Target, the (S)-ureidoglycine aminohydrolase cupin domain-containing protein of Listeria booriae (possibly a single domain of it): MSVLKVVKKPIIAKAVQFTGDNSFSINALIALCGSVDVYEECFFFKDGELFVRTLEGEFRVTKGSYVIKGNFNEFWAIKEHIFNETYEIT

Starting antibody Fv, numbered sequentially along each chain: VH: QVQLQESGAELMKPGASVKLSCKTSGYTFTYYNMEWLKQRPGHGLEWVGEIDPLFGSTKYNEKFKGRATFTADTSSNMAYMQLSSLTTEDSAIYYCARMEGLGDIRPLYWGQGTSVTVSS VL: DIVMTQSPSSLSVSAGEKVTLSCKSSQSLLYEYLGRNFLAWYQQKPGQAPKLLIYGASTRYSGVPDRFTGSGSGTDFTLTISSVQAEDLAVYYCQNTRSATPTFGAGTKLELK

Co-folded model of the target and the binder:
């Protein structure tokens, strides 16, 4: 198997910064999701840490990370420094 | 200032299709989802659905799925709702409304409403 | 879908009176983790689009007079107008803002004698 050289297609997305377990962050995530029901399907807290559910598993969302909503209504998170290096706020 | 300007009143026959428009100004069109709502006298308000103008992705109330179609034109800041297979039950005022980004506030800015009358 | 039931359907009062409007949901609108109720109230004056009054069951939207008070939790909610004024002639709607398909009550029409 050869190593592929790839370039990521540019996509426009919506994002919310998770600033910790506080009402501002949780309300922003609910708004990103469009309802509490969708938020509860996609996110949960375990031991004081926020997690996002994906088809590949459940991943921790660390304080300061950005939660990204893609154009297929999928969610993921990236750490703040990676967001700053790979996204522009338009 | 945020403004949503809806198209004028429509008089339609059963079985026809109607396309309503919502012209926006005073904000960045792609940053907020647009909702559509139906209001009949005595029946209150019903959510028809919403469009994300950034992606063109849509969600429909099951009651209207298959008959309602939302589109958005980001070059003109216009949202559209097409409703097909009209019946007299579709006679109503239809609003476009901008969703707010706060988790427990849905529509905040509303158009003036478009009256649709379906009669034989 | 969550059914929203408003009562009474209409109410006729004199200026200065206190009124209480009821809104009941078929399922809880409480999000227990935050202790918040996802319920909004709207005022619709004749010939106008609805305007937001209350969100989160009890938080007044900016510019809404203090005479409007939202209360309740879970499935039972009220909108209270402490001293009705002439400009309060309207239909009042409650809205479930918790679910993916938001739903509205049928409204309460407030009339002045």
């Amino acid at each position: 198997m050869s190593v592929l050289k790839v370039v990521k297609k540019p996509i426009i997305a919506k994002a919310v910064q998770f600033t910790g377990d506080n009402s501002f962050s949780i309300n922003a995530l609910i708004a990103l999701c469009g309802s509490v029901d969708v938020y509860e399907e996609c996110f949960f807290f375990k031991d004081g840490e926020l997690f996002v559910r994906t088809l590949e598993g459940e991943f921790r969302v660390t304080k300061g990370s950005y939660v990204i909503k893609g154009n297929f209504n999928e969610f993921w998170a990236i750490k703040e420094h990676i967001f700053n290096e790979t996204y522009e706020i338009t | 200032q945020v403004q949503l300007q809806e198209s004028g009143a429509e008089l339609m026959k059963p079985g026809a299709s109607v396309k309503l428009s919502c012209k926006t100004s005073g904000y960045t069109f792609t940053y907020y989802n647009m909702e559509w709502l139906k209001q009949r006298p005595g029946h209150g308000l019903e959510w028809v659905g919403e469009i994300d103008p950034l992606f063109g992705s849509t969600k429909y109330n099951e009651k209207f799925k298959g008959r309602a179609t939302f589109t958005a034109d980001t070059s003109s800041n216009m949202a559209y709702m097409q409703l097909s297979s009209l019946t007299t039950e579709d006679s109503a005022i239809y609003y476009c409304a901008r969703m707010e980004g706060l988790g427990d506030i849905r529509p905040l800015y509303w158009g003036q409403g478009t009256s649709v009358t379906v009669s034989s | 879908d969550i059914v929203m039931t408003q009562s009474p359907s209409s109410l006729s009062v004199s200026a200065g009176e206190k009124v209480t409007l009821s809104c009941k949901s078929s399922q809880s609108l409480l999000y227990e983790y935050l202790g918040r109720n996802f319920l909004a109230w709207y005022q619709q004056k004749p010939g106008q689009a609805p305007k937001l009054l209350i969100y989160g069951a009890s938080t007044r939207y900016s510019g809404v007079p203090d005479r409007f008070t939202g209360s309740g939790s879970g499935t039972d909610f009220t909108l209270t107008i402490s001293s009705v004024q002439a400009e309060d002639l309207a239909v009042y709607y409650c809205q479930n803002t918790r679910s993916a398909t938001p739903t509205f009550g049928a409204g309460t029409k407030l009339e002045l004698k």

The site comprised a largely helical stretch of the target from Asp21 to Glu40, nearby Phe45, and a strand-and-loop patch around Ile12–Lys14 and Lys69–Asn73. Initially, VL faced the helical stretch through CDR-L1 and CDR-L3, while VH met the patch through CDR-H2. Binder residues are prefixed VH or VL; unprefixed residues belong to the target. All structures and binding changes were computed, not measured.

With VL Y31I+Y33L, predicted affinity fell sharply relative to the starting design. In CDR-L1, VL Tyr31 had packed against Val36, Tyr39 and Glu40, while VL Tyr33 had touched Phe45 and hydrogen-bonded to Asp21. The mutant could not be placed reliably on the target. Smaller aliphatic side chains may have filled these sites poorly, but their effects were not separated.

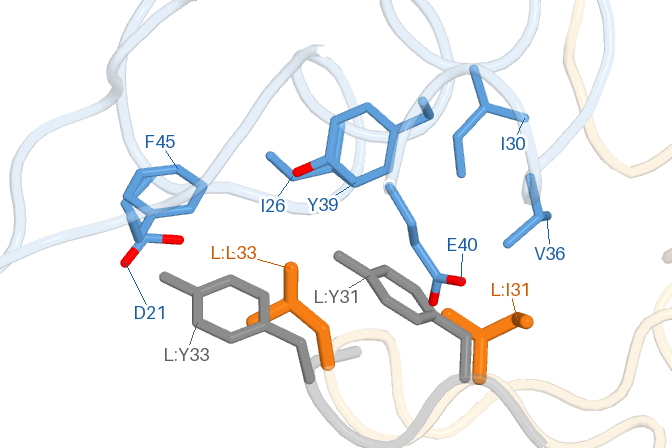
VL Y31I+Y33L near Asp21, Val36, Tyr39, Glu40 and Phe45, with old side chains gray, new ones orange and target residues blue. The close-ups each come from a single predicted structure, whose polar contacts are dashed; only those that persist from model to model count as bonds in the text.

VL R36G appeared to impair modelled binding severely. VL Arg36, in CDR-L1, had only grazed Asn27, yet no dependable complex emerged without it. So slight a contact did not explain the loss; glycine may have loosened the loop.

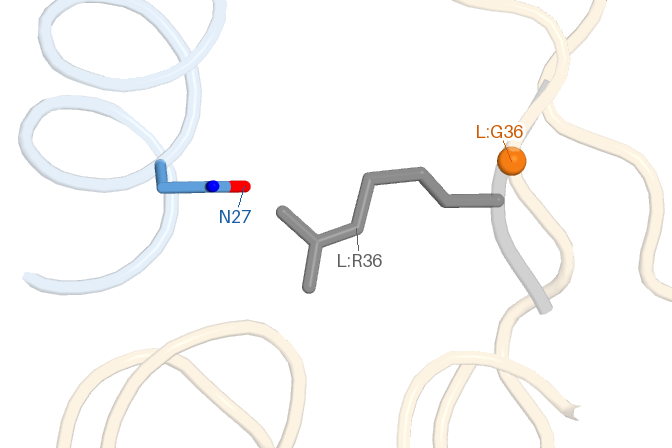
VL R36G beside Asn27.

In the modelled complex, VH D52Q bound about as favorably as the running best and was not kept. VH Asp52, in CDR-H2, had formed a salt bridge with Lys14, whereas glutamine merely brushed Asn71. Some neighboring packing was also lost, but VH Ser57 gained a hydrogen bond to the Asn71 backbone, perhaps in compensation.

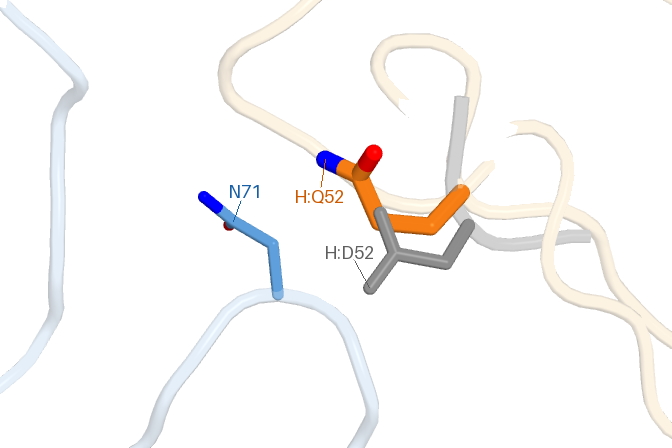
VH D52Q near Asn71, with the old binder laid onto the new pose.

According to the prediction, VH F55H+VL R36L bound far worse than the running best. VH Phe55, in CDR-H2, had rested on Ile12, Ala13, Gly70 and Asn71, and the mutant had no well-defined pose. Histidine might have been too polar there, although removing VL Arg36 had already proved damaging alone.

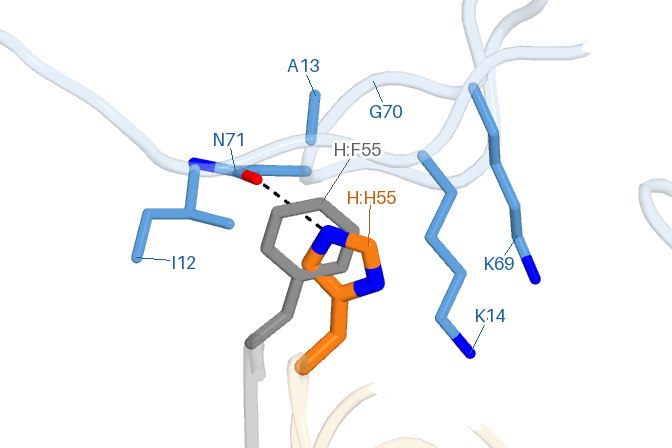
VH F55H among Ile12, Ala13, Lys14, Lys69, Gly70 and Asn71.

Benchmarked against the running best, VH F55L ranked higher for predicted binding and was carried forward. Leucine retained Ile12 and Ala13 but exchanged the Gly70 and Asn71 contacts for Lys14 and Lys69. Its flexible, nonpolar side chain probably fitted the hydrocarbon stems of these lysines better than a rigid ring.

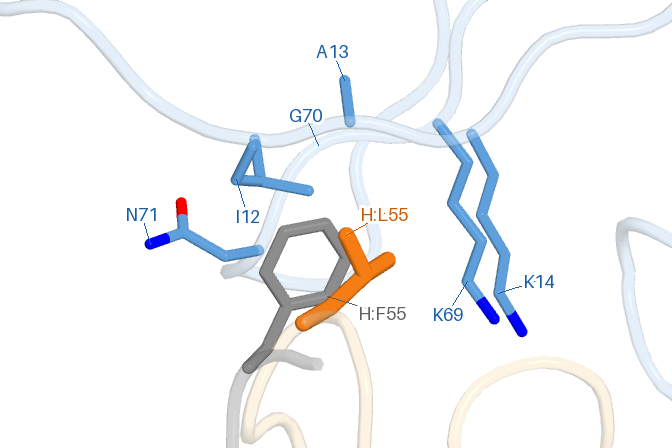
VH F55L among Ile12, Ala13, Lys14, Lys69, Gly70 and Asn71.

Our calculations indicated that VH G101N was roughly neutral toward complex formation, and it was not adopted. Glycine and asparagine at this CDR-H3 position both made only marginal contact with Ala31, suggesting room for a side chain but little for it to engage.

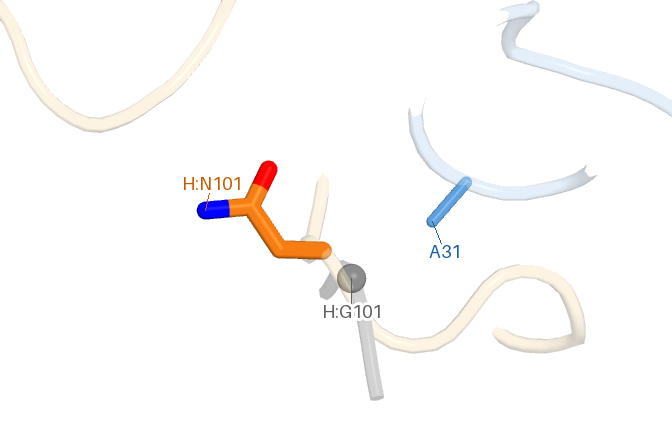
VH G101N beside Ala31.

Predicted affinity was essentially maintained following VH T58Q, leaving the running best unchanged. VH Thr58, in CDR-H2, had lain just within reach of Asn73, and the glutamine hydrogen-bonded to it through the backbone. VH Lys59 also came close to the like-charged Lys69, possibly cancelling any benefit.

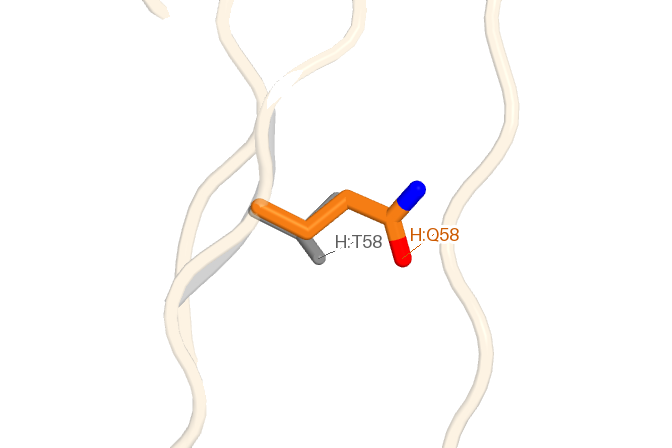
VH T58Q, with no target residue close enough to be drawn.

VH L54Q appeared to weaken computed binding and was discarded. Both residues at this CDR-H2 position packed against Ile12 and Lys14, so the contacts alone did not account for the decline. A polar amide was presumably less suited than leucine to covering their nonpolar surfaces.

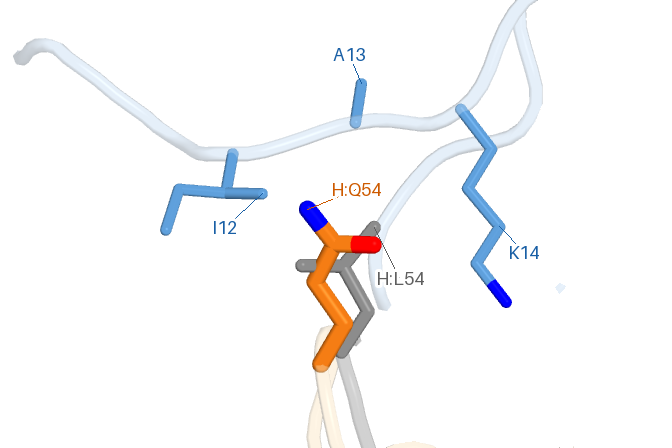
VH L54Q against Ile12, Ala13 and Lys14.

In the models, VH D52E+VL R98E bound much less favorably than the running best. VL Arg98, in CDR-L3, had formed salt bridges with Asp37 and Glu40, packed on Val36, and made main-chain hydrogen bonds with Val36 and Asp37. No credible pose was found for the mutant. Repulsion between the new VL glutamate and these acids was a plausible cause, though lengthening VH Asp52, the partner of Lys14, could also have contributed.

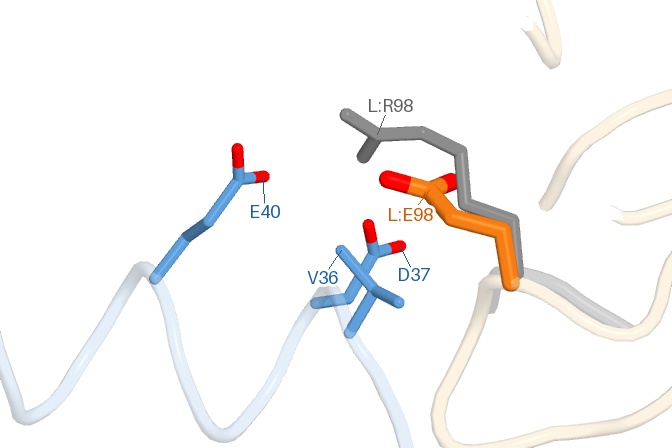
VL R98E near Val36, Asp37 and Glu40, with the variant laid onto the earlier design's pose.

VH R106G+VL Y31R was predicted to bind far worse than the running best. By this stage VH Arg106, in CDR-H3, only skimmed Gly34 and Ser35, while VL Tyr31 lay against Ile30, Val36, Tyr39 and Glu40. The mutant's placement was uncertain. A charge may have suited that mostly hydrophobic surface poorly, or glycine may have unsettled CDR-H3.

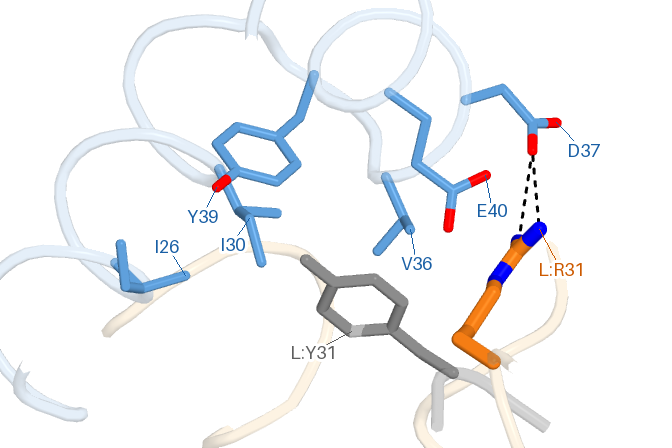
VL Y31R near Ile26, Ile30, Val36, Asp37, Tyr39 and Glu40.

Against the running best, VL Y33R+F38Y ranked higher for computed binding, and both substitutions were retained. VL Tyr33 had hydrogen-bonded to Asp21 and packed on Ile26; arginine formed a salt bridge with Asp21 and packed on both Ile26 and Phase-adjacent Phe45. In CDR-L1, VL Tyr38 touched Val36 as the phenylalanine had. Arginine's charged tip and long nonpolar stem offered a plausible explanation, but neither substitution was tested alone.

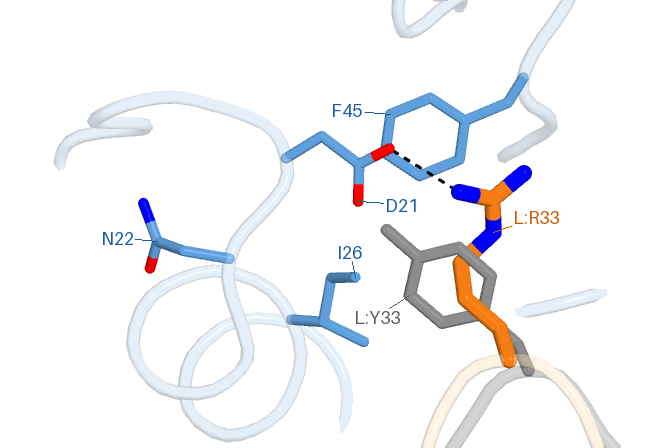
VL Y33R near Asp21, Asn22, Ile26 and Phe45.

The calculations indicated that VH L55S+VL R33L strongly disfavored complex formation. Serine gave up the leucine's packing and scarcely reached Ile12 and Asn71. The new VL leucine lost Asp21 and Phe45, keeping only a faint contact with Ile26, and VL Arg98 lost its salt bridge to Glu40. New hydrogen bonds from VH Ser57 to Asn73 and from VL Tyr31 to Glu40 apparently could not offset losses on both chains.

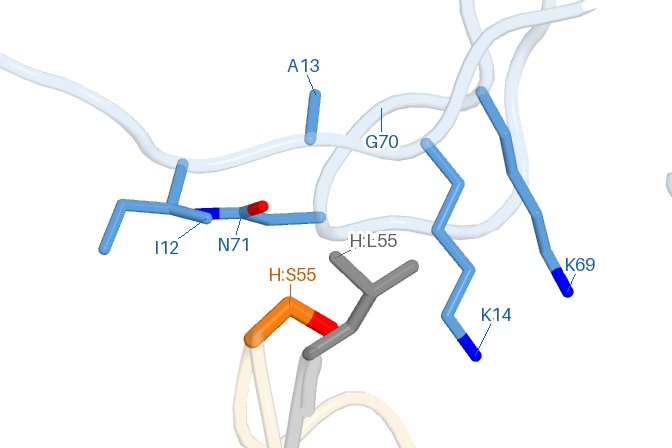
VH L55S among Ile12, Ala13, Lys14, Lys69, Gly70 and Asn71.

Predicted affinity increased following VL Y31F, which became the running best. Tyrosine and phenylalanine both packed against Ile26, Ile30, Val36, Tyr39 and Glu40, so no new contact explained the gain. Removing the hydroxyl may have lowered the cost of burying the ring in this largely nonpolar site.

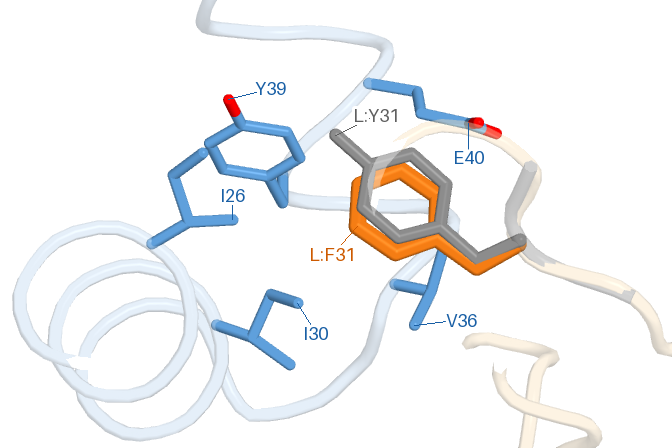
VL Y31F against Ile26, Ile30, Val36, Tyr39 and Glu40.

VH T58A+VL A100S appeared to have little effect on modelled binding and was not kept. Before and after, VH position 58 only grazed Asn73, and VL position 100, in CDR-L3, lightly touched Ser35, Asp37 and Val38. Both seemed peripheral enough to tolerate small exchanges.

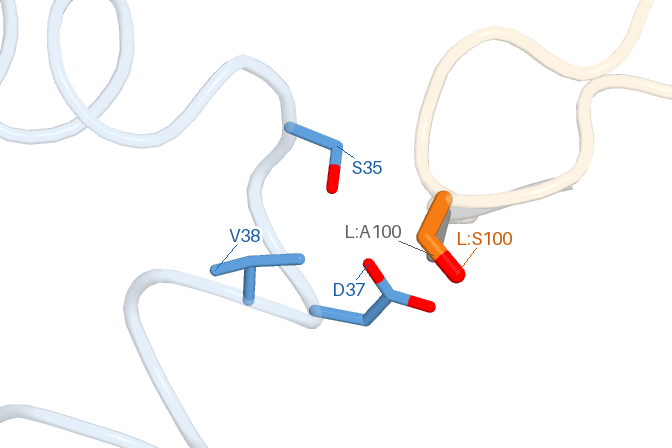
VL A100S near Ser35, Asp37 and Val38.

In the computed complex, VH L55I+VL R98H bound less favorably than the running best and was set aside. Isoleucine kept Ile12, Ala13 and Lys69 but lost Lys14. Histidine preserved the main-chain hydrogen bonds and Val36 packing, but replaced the salt bridges to Asp37 and Glu40 with a hydrogen bond to Asp37. Either altered branching or the loss of positive charge could have been responsible.

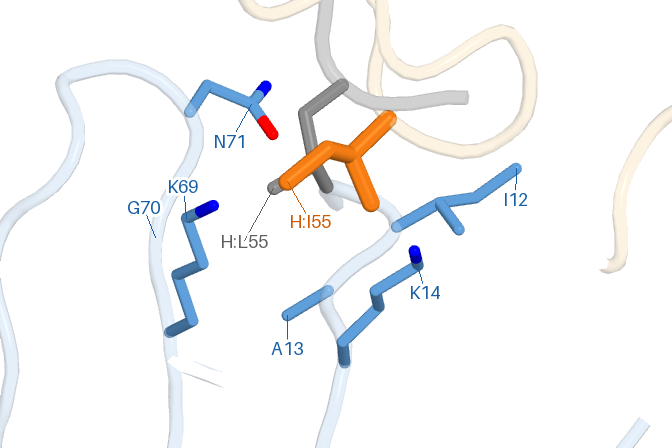
VH L55I among Ile12, Ala13, Lys14, Lys69, Gly70 and Asn71.

The best design overall carried VH F55L and VL Y31F+Y33R+F38Y and was predicted to bind far better than the starting Fv, with a confidently modelled interface. In it, VL Arg36 hydrogen-bonded to Asn27, VL Leu34 packed on Ser23 and Ile26, and VH Met99 touched Gly34.

Final sequence: VH: QVQLQESGAELMKPGASVKLSCKTSGYTFTYYNMEWLKQRPGHGLEWVGEIDPLLGSTKYNEKFKGRATFTADTSSNMAYMQLSSLTTEDSAIYYCARMEGLGDIRPLYWGQGTSVTVSS VL: DIVMTQSPSSLSVSAGEKVTLSCKSSQSLLFERLGRNYLAWYQQKPGQAPKLLIYGASTRYSGVPDRFTGSGSGTDFTLTISSVQAEDLAVYYCQNTRSATPTFGAGTKLELK

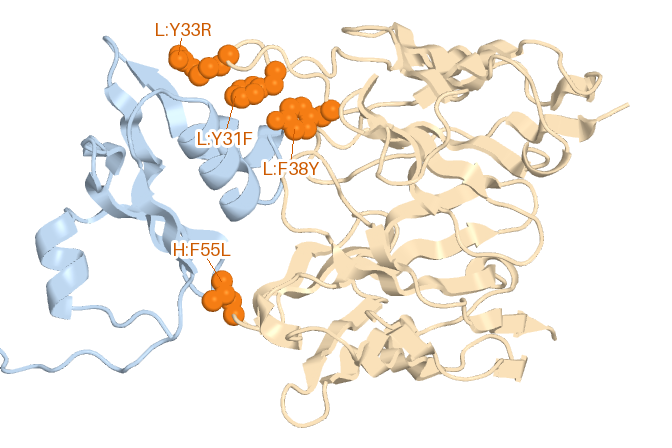
The whole final complex, with the target pale blue, the binder pale orange and side chains differing from the start shown as orange spheres.

Taken together, the predictions favored nonpolar packing flanked by complementary charges. On the helical stretch, they favored phenylalanine at VL 31, over Ile26, Ile30, Val36 and Tyr39, and arginine at VL 98, facing Asp37 and Glu40. Arginine at VL 33, paired with Asp21, was favored in combination with VL Tyr38, and VL Arg36 appeared worth preserving despite its sparse contacts. On the patch around Ile12 and Lys14, leucine was preferred at both VH 54 and VH 55. VH 52, 58 and 101 and VL 100 tolerated some substitutions without gain. The clearest changes to avoid were glycine at VL 36 and glutamine at VH 54. Evidence from double mutants also argued, less directly, against polar residues at VH 55, leucine at VL 33, and loss of the ring at VL 31 or the positive charge at VL 98.